User: The target is an ester cyclase from Actinomycetota.

Target sequence: MESENAQQFDITMETFDHPRYEIIPTGDVYDGPEEVAGYYRETRSAFPDQRNEGAVFWHTDEGVVTEFYLLGTMKGAIRGFPPTGRSFRVRMTAYFIFAPKSDGIIIERIYFDLYTFLRQIGLLEAAALTGREFPADGGIPIEEDR

Starting minibinder: MRRFELNLPPSVSLSYVAYLIYRVVRKMEEEGKSAEEVLKEIFESGDSEEPELLDYDALLEEFEK

The predicted pose of the binder on its target:
């Protein structure tokens, strides 16, 4: 399992000239192979069964847009939030932007409904029940600042 | 703008599929090759890890639509 995830990450990184992930719903940017690897480790630790289904792709002049469902279960802590054991299935869009003079991807820009995601994994309910005791890294609720 | 609908394994790298689509279309346009010719080149190149997860015939059908 860990070796399969490492192979998947290596294959993914080979498609990029310079990996840059832009997570539009949260405003997070991971620029370069080290920051992107950190993003993968963090998300795979929290959602180890993460997987895709139902992908459709649209070729454009500057790249490829895909729409798909991302699925997973919050089995690990992330950003100070303890695992909830809840599952999610959310529609996502990823826009893979290619360099004008090469065949490599230079940006993966990701869109999804953050409110729906947080509701499905139980973080909105946890915030409503515990409110001021919600373990948030830096003390800022996700839905207000992301 | 071309739409590709593929039946993919849940573990496949979506960036690799996007990369494949973009490169195949570019080679068809720049080199005047058929989708079949380009896909054969890619699947025979020795980068076999992700191509082994993909259904060649299904890919060809989508490119030839």
């Amino acid at each position: 399992m860990e070796s399969e995830n490492a192979q998947q990450f290596d294959i993914t990184m080979e498609t990029f000239d310079h990996p840059r992930y832009e997570i539009i719903p949260t405003g997070d940017v991971y620029d370069g192979p080290e920051e992107v690897a950190g993003y993968y480790r963090e998300t795979r630790s929290a959602f180890p069964d993460q997987r895709n289904e139902g992908a459709v792709f649209w070729h454009t002049d500057e790249g490829v847009v895909t729409e798909f469902y991302l699925l997973g279960t919050m089995k690990g802590a992330i950003r100070g939030f303890p695992p909830t054991g809840r599952s999610f299935r959310v529609r996502m869009t990823a826009y893979f932007i290619f360099a004008p003079k090469s065949d490599g991807i230079i940006i993966e820009r990701i869109y999804f409904d953050l409110y729906t995601f947080l509701r499905q994994i139980g973080l909105l309910e946890a915030a409503a029940l515990t409110g001021r005791e919600f373990p948030a890294d830096g003390g800022i609720p996700i839905e207000e600042d992301r | 703008m071309r739409r590709f609908e593929l039946n993919l394994p849940p573990s496949v790298s979506l960036s690799y599929v996007a990369y494949l689509i973009y490169r195949v279309v570019r080679k068809m346009e720049e080199e005047g090759k058929s989708a079949e010719e380009v896909l054969k080149e890619i699947f025979e190149s020795g980068d076999s890890e992700e191509p082994e997860l993909l259904d060649y015939d299904a890919l060809l059908e989508e490119f030839e639509k």

All structures and binding outcomes here are computed, not measured.

Binder R3 rests against target V56 and W58, and binder V12 hydrogen-bonds through its backbone to target Q8. With R to W at position 3 and V to L at position 12, would the binder hold on more firmly?

Advisor: No, far less firmly, the predictions say. W3 keeps both neighbors, while L12 has no lasting contact. Either edit could be responsible. The starting design remains the reference, meaning the best so far.

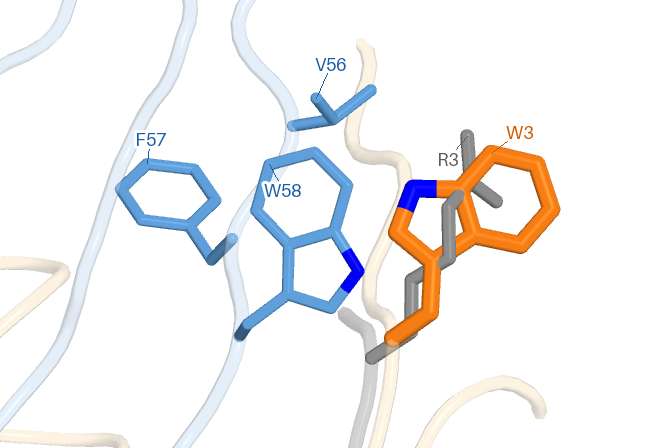
R to W at position 3 beside target V56, F57 and W58, with the old side chain gray, the new one orange and target residues blue. Dashes in these pictures mark polar contacts in a single prediction; the discussion ignores those that don't recur across predictions.

User: Binder R26 hydrogen-bonds to target S102's backbone and forms a salt bridge with D103; binder E50 touches target I11. Following R to V at position 26 and E to M at position 50, how does binding compare?

Advisor: It is predicted to be worse. M50 still touches I11, but V26 loses both links. A short, uncharged side chain cannot pair with aspartate, a plausible though unisolated cause.

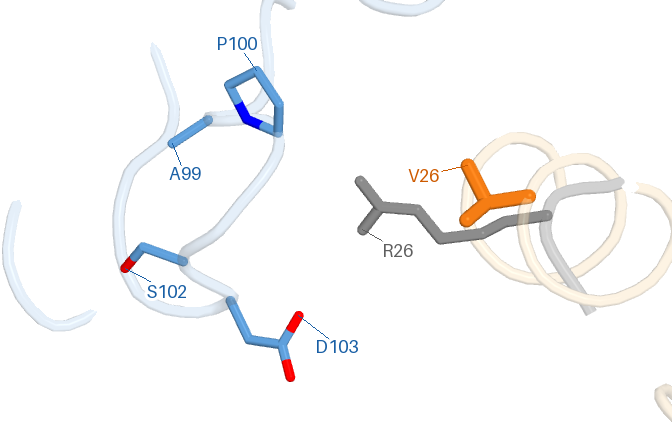
R to V at position 26, with target A99, P100, S102 and D103.

User: Binder L53, in the third helix, has no steady partner on the target. Would L to E at position 53 disrupt binding?

Advisor: No, predicted binding looks undisturbed. E53 also stays off the target, probably why its charge matters little. The reference stands.

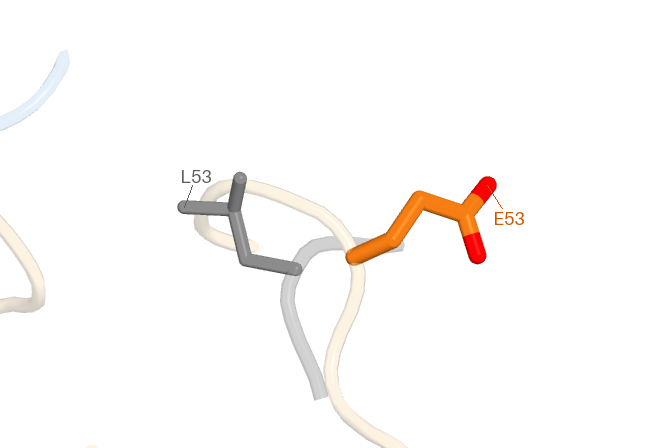
L to E at position 53, with no target residue near enough to draw.

User: Binder F4 pairs backbones with target F57, and binder L14 sits against target N52 and F68. Could F to I at position 4 with L to F at position 14 weaken the interaction?

Advisor: Yes, a large weakening is predicted. I4 keeps the pairing and F14 adds target A55, F57 and F96, but binder Y16 leaves target I11 and T15. The bulkier ring may displace the helix, though either edit could be at fault.

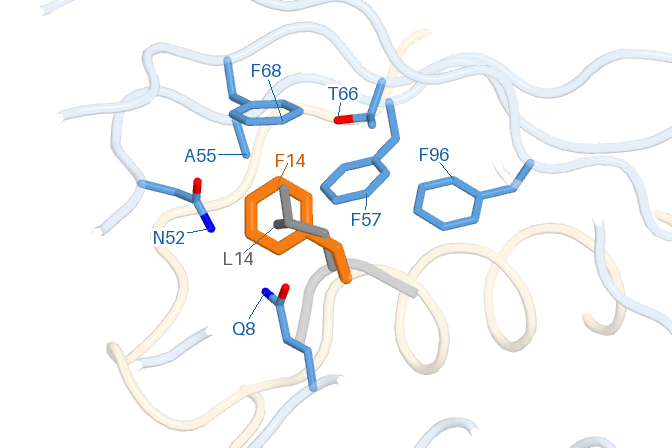
L to F at position 14, with target Q8, N52, A55, F57, T66, F68 and F96.

User: Binder V25, in the first helix, leans on target H59. Would V to I at position 25 bind better or worse than the reference?

Advisor: Better, by prediction, and this variant becomes the reference. I25 touches the same histidine, and its extra carbon probably covers the ring more snugly.

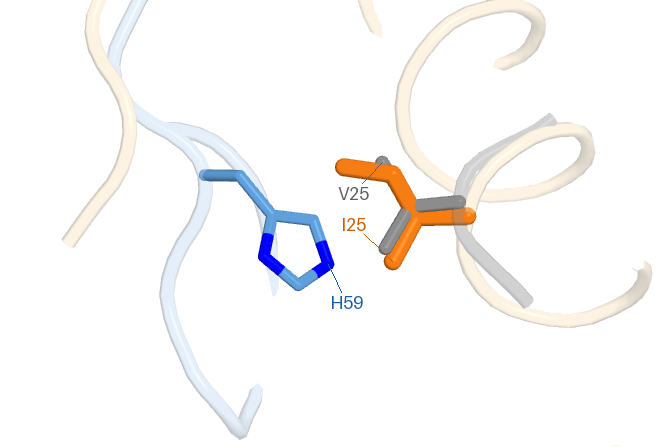
V to I at position 25, with target H59.

User: Binder F4 pairs with target F57, and binder I25 meets target H59. Would one anticipate a drop in predicted binding from F to Y at position 4 with I to L at position 25?

Advisor: Yes, weaker binding is predicted. Both contacts persist, but binder R2 and I21 lose hold of target H59. The added hydroxyl or leucine's different branching may unsettle that area.

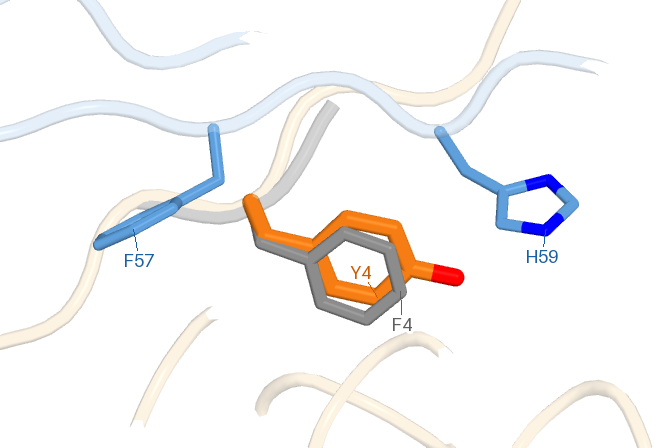
F to Y at position 4, with target F57 and H59.

User: Binder R3 lies across target V56 and W58, and binder I25 touches target H59. Given R to D at position 3 and I to L at position 25, would the grip be firmer?

Advisor: No, the modelled grip is much weaker. L25 keeps H59, D3 reaches only W58, and binder R2 again loses its backbone bond to H59. Aspartate is short and favors strands poorly, but L25 may share the blame.

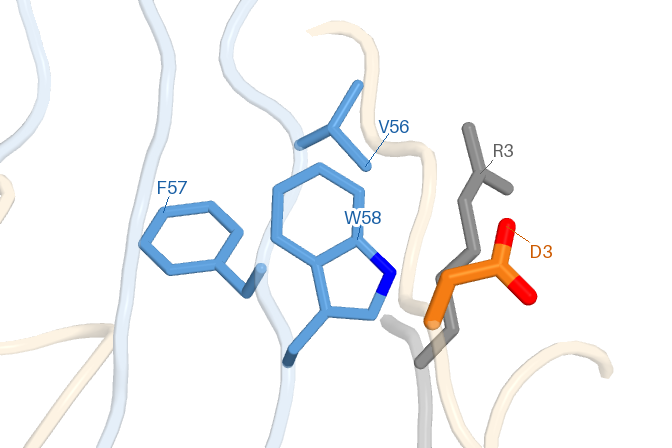
R to D at position 3, with target V56, F57 and W58.

User: Binder S15 hydrogen-bonds to target T15 and touches F96. After S to A at position 15, how does the binder compare with the reference?

Advisor: It is expected to bind comparably. A15 nestles against target T12 and F96, so the hydroxyl seems dispensable. The edit is not kept.

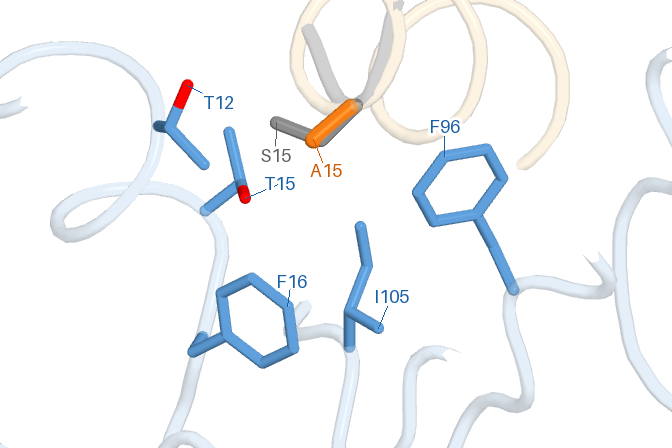
S to A at position 15, with target T12, T15, F16, F96 and I105.

User: Binder K27 makes no lasting target contact. Would K to R at position 27 disrupt binding?

Advisor: No, computed binding is about the same. R27 keeps the charge and likewise finds no partner. The reference stays.

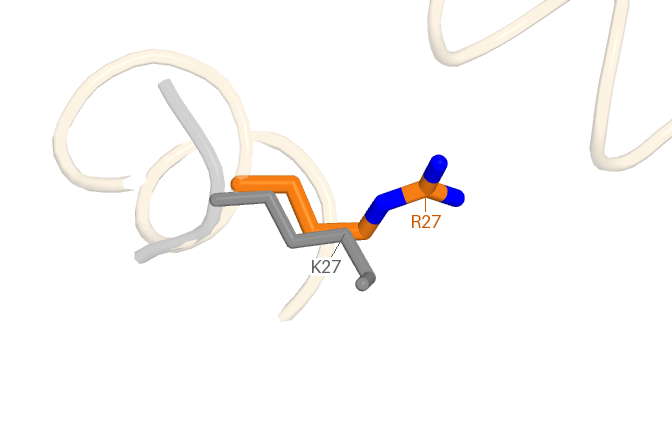
K to R at position 27, with no target residue within drawing range.

User: Binder G46 lies in a loop clear of the target. Could G to S at position 46 weaken the interaction?

Advisor: Unlikely; it should stay similar, according to the predictions. S46 also touches nothing on the target, and the reference is unchanged.

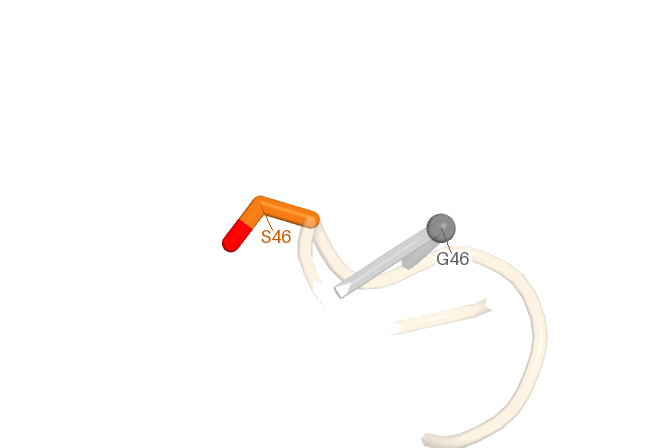
G to S at position 46, the old binder overlaid on the new pose, with no target residue near enough to draw.

User: Binder I21 touches target F57 and H59, and binder I25 touches H59. Would I to Q at position 21 with I to F at position 25 bind better or worse?

Advisor: Much worse, in the predictions. Those contacts remain and Q21 adds target V64, but binder P10 parts from target R51 and N52. A polar amide may suit this greasy patch poorly, or F25 may be too large.

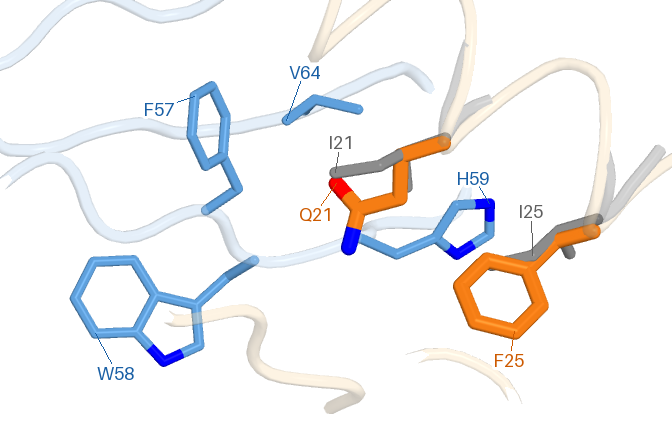
I to Q at position 21 and I to F at position 25, with target F57, W58, H59 and V64.

User: Binder L6 only grazes target A55, while binder A18 sits against target V64 and F96. Would one anticipate poorer predicted binding from L to V at position 6 with A to Q at position 18?

Advisor: Yes, far poorer binding is expected. No reliable bound arrangement emerges, so the new contacts are unknown. Glutamine may not fit alanine's small hydrophobic space, though V6 cannot be ruled out.

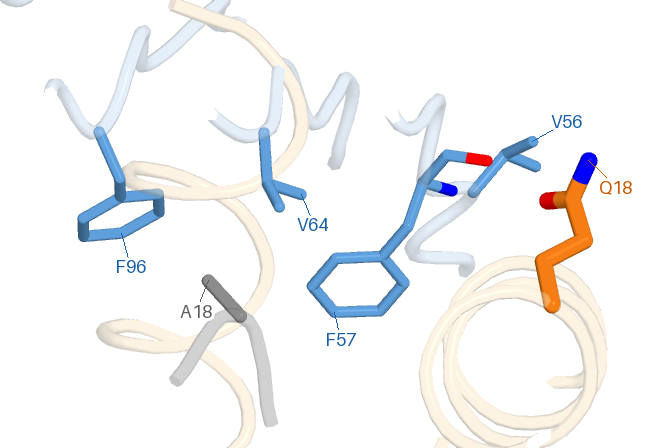
A to Q at position 18, overlaid on the earlier design's pose, with target V56, F57, V64 and F96.

User: Binder Y19 rests on target T15, F98 and D103, and binder G46 is off the interface. With Y to Q at position 19 and G to S at position 46, would the binder hold more firmly?

Advisor: Yes, a firmer hold is predicted, and both edits enter the new reference. Q19 still touches T15 and F98 and now hydrogen-bonds to the backbones of T15 and D103. S46 remains out of contact and was neutral alone, so those amide bonds probably explain the gain.

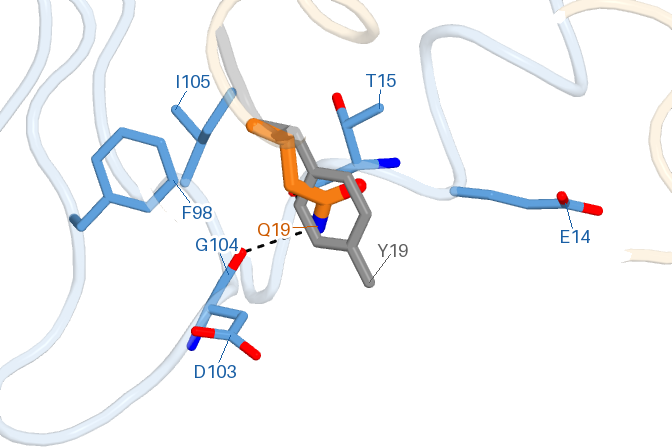
Y to Q at position 19, with target E14, T15, F98, D103, G104 and I105.

User: Binder R23 forms a salt bridge with target D103, while binder K27 has no partner. Following R to A at position 23 and K to R at position 27, how does binding compare?

Advisor: It is predicted to be comparable, so neither edit is kept. The binder shifts, A23 still touches D103, and R27 takes over the salt bridge, perhaps compensating from one helical turn away.

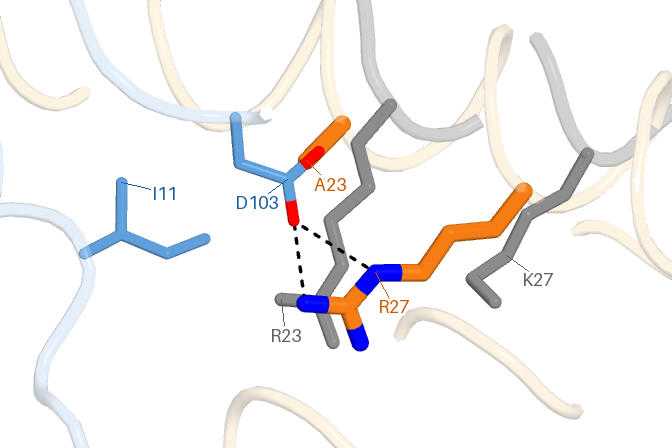
R to A at position 23 and K to R at position 27, with target I11 and D103.

User: Binder S45, in the second helix, has no steady target contact. Would S to T at position 45 disrupt binding?

Advisor: No, modelled binding looks undisturbed. T45 stays off the target too, and the reference holds.

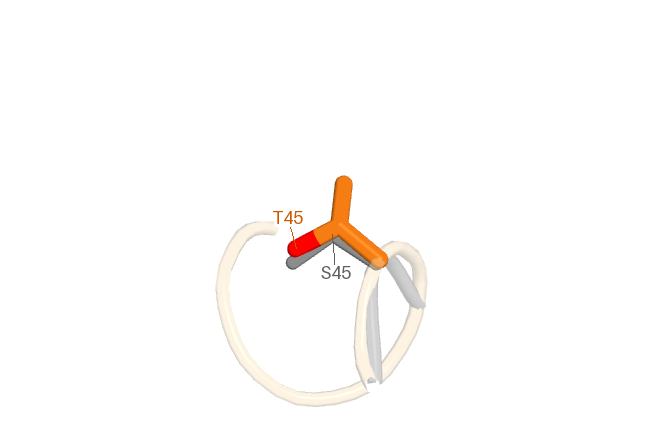
S to T at position 45, with no target residue close enough to show.

User: Binder L8, in a loop, lies against target F57. Could L to R at position 8 weaken the interaction?

Advisor: Yes, and greatly, the predictions suggest. R8 leaves F57 and hydrogen-bonds to target N52, while the binder shifts and its P10 loses target R51 and N52. That polar bond apparently cannot replace hydrophobic cover on the ring.

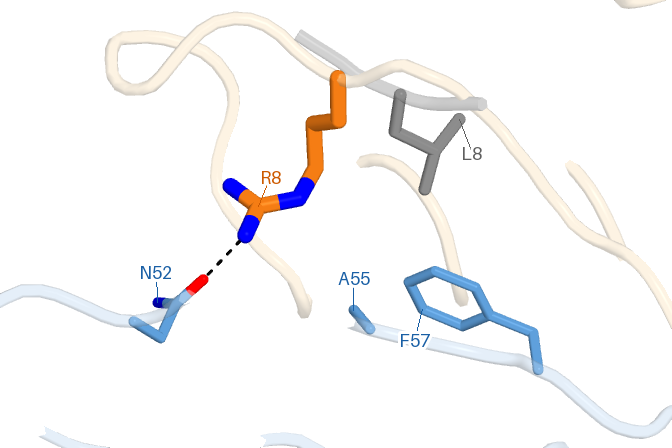
L to R at position 8, with target N52, A55 and F57.

User: In the current reference, binder S15 hydrogen-bonds to target T15 and touches F96. Would S to A at position 15 bind better or worse here?

Advisor: Neither; predicted binding is about the same, and serine stays. A15 touches both residues without the hydrogen bond, again suggesting that the hydroxyl is optional.

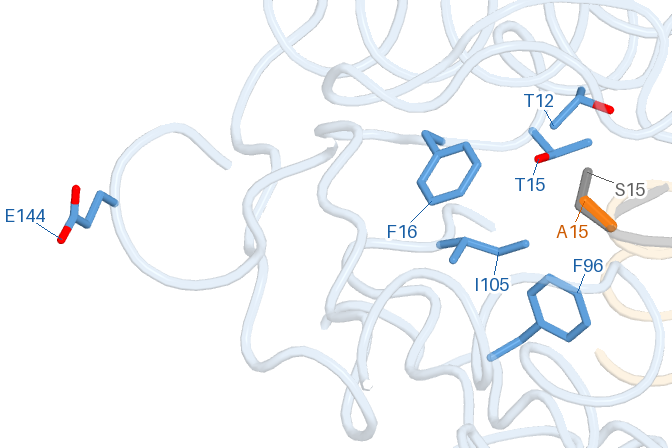
S to A at position 15, with target T12, T15, F16, F96, I105 and E144.

User: Binder F4 pairs backbones with target F57, and binder I25 rests on target H59. Would one anticipate a fall in modelled binding from F to N at position 4 with I to K at position 25?

Advisor: Yes, much weaker binding is predicted. K25 keeps H59 and gains a hydrogen bond to target T60's backbone and a salt bridge with D61. However, the binder shifts, N4 merely brushes target A55 and V56, and binder R2 unpairs from H59. The lost strand pairing probably outweighs the new bonds, though neither edit is isolated.

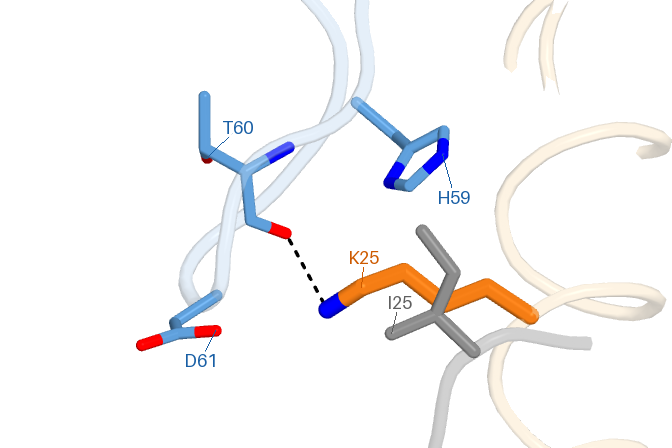
I to K at position 25, with target H59, T60 and D61.

User: Binder F4 makes that backbone bond to target F57. With only F to I at position 4, would the hold be firmer?

Advisor: No, it is predicted to be less firm. I4 keeps the bond, but binder I21 loses target H59 and binder Y22 loses its bond to target D61. Phenylalanine may help seat the helix beside the strand. This edit could explain part of the earlier loss alongside F14.

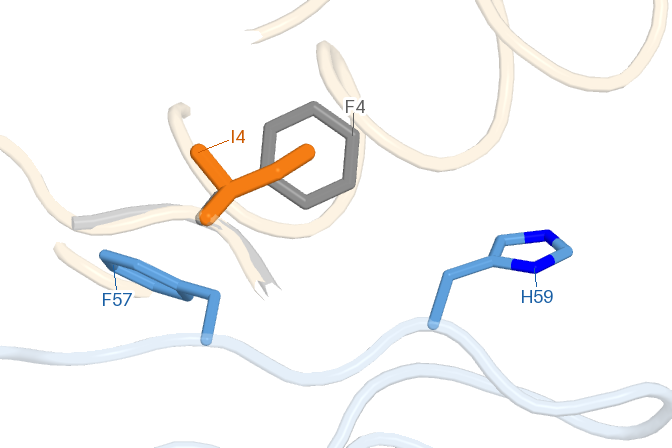
F to I at position 4, with target F57 and H59.

User: Which design is best overall, and what does this target want?

Advisor: The best carries V to I at position 25, Y to Q at position 19 and G to S at position 46. It is predicted to bind better than the start, with a confidently modelled interface.

Final sequence: MRRFELNLPPSVSLSYVAQLIYRVIRKMEEEGKSAEEVLKEIFESSDSEEPELLDYDALLEEFEK

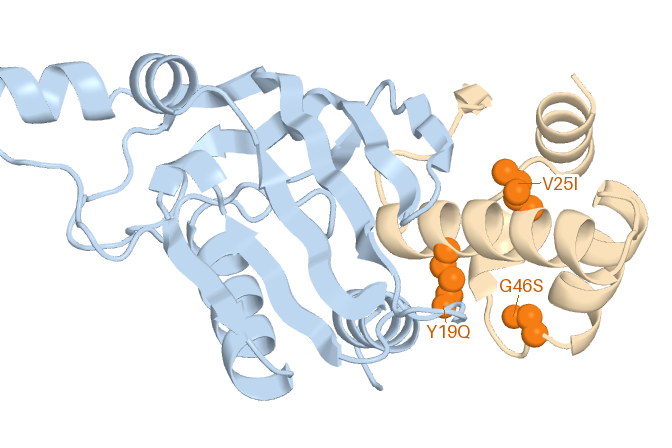
The final complex, target pale blue and binder pale orange, with side chains that differ from the start as orange spheres.

The predictions favor a binder strand whose positions 2 and 4 pair with target H59 and F57, with phenylalanine at 4 and arginine retained at 3. They favor hydrophobic cover on target F57 from binder L8, V17 and I21, and isoleucine at 25 against target H59. Binder L14 meets target F68, and small residues at 15 and 18 sit against target F96. At the polar edge, they favor glutamine at 19 for backbone hydrogen bonds, and arginines at 26 and either 23 or 27 facing target D103.

They argue against arginine at 8 and isoleucine at 4. Paired edits also caution, less conclusively, against bulk at 14 or 18, polarity at 21 and replacing I25. The substitutions at 45, 46 and 53, off the interface, make little predicted difference.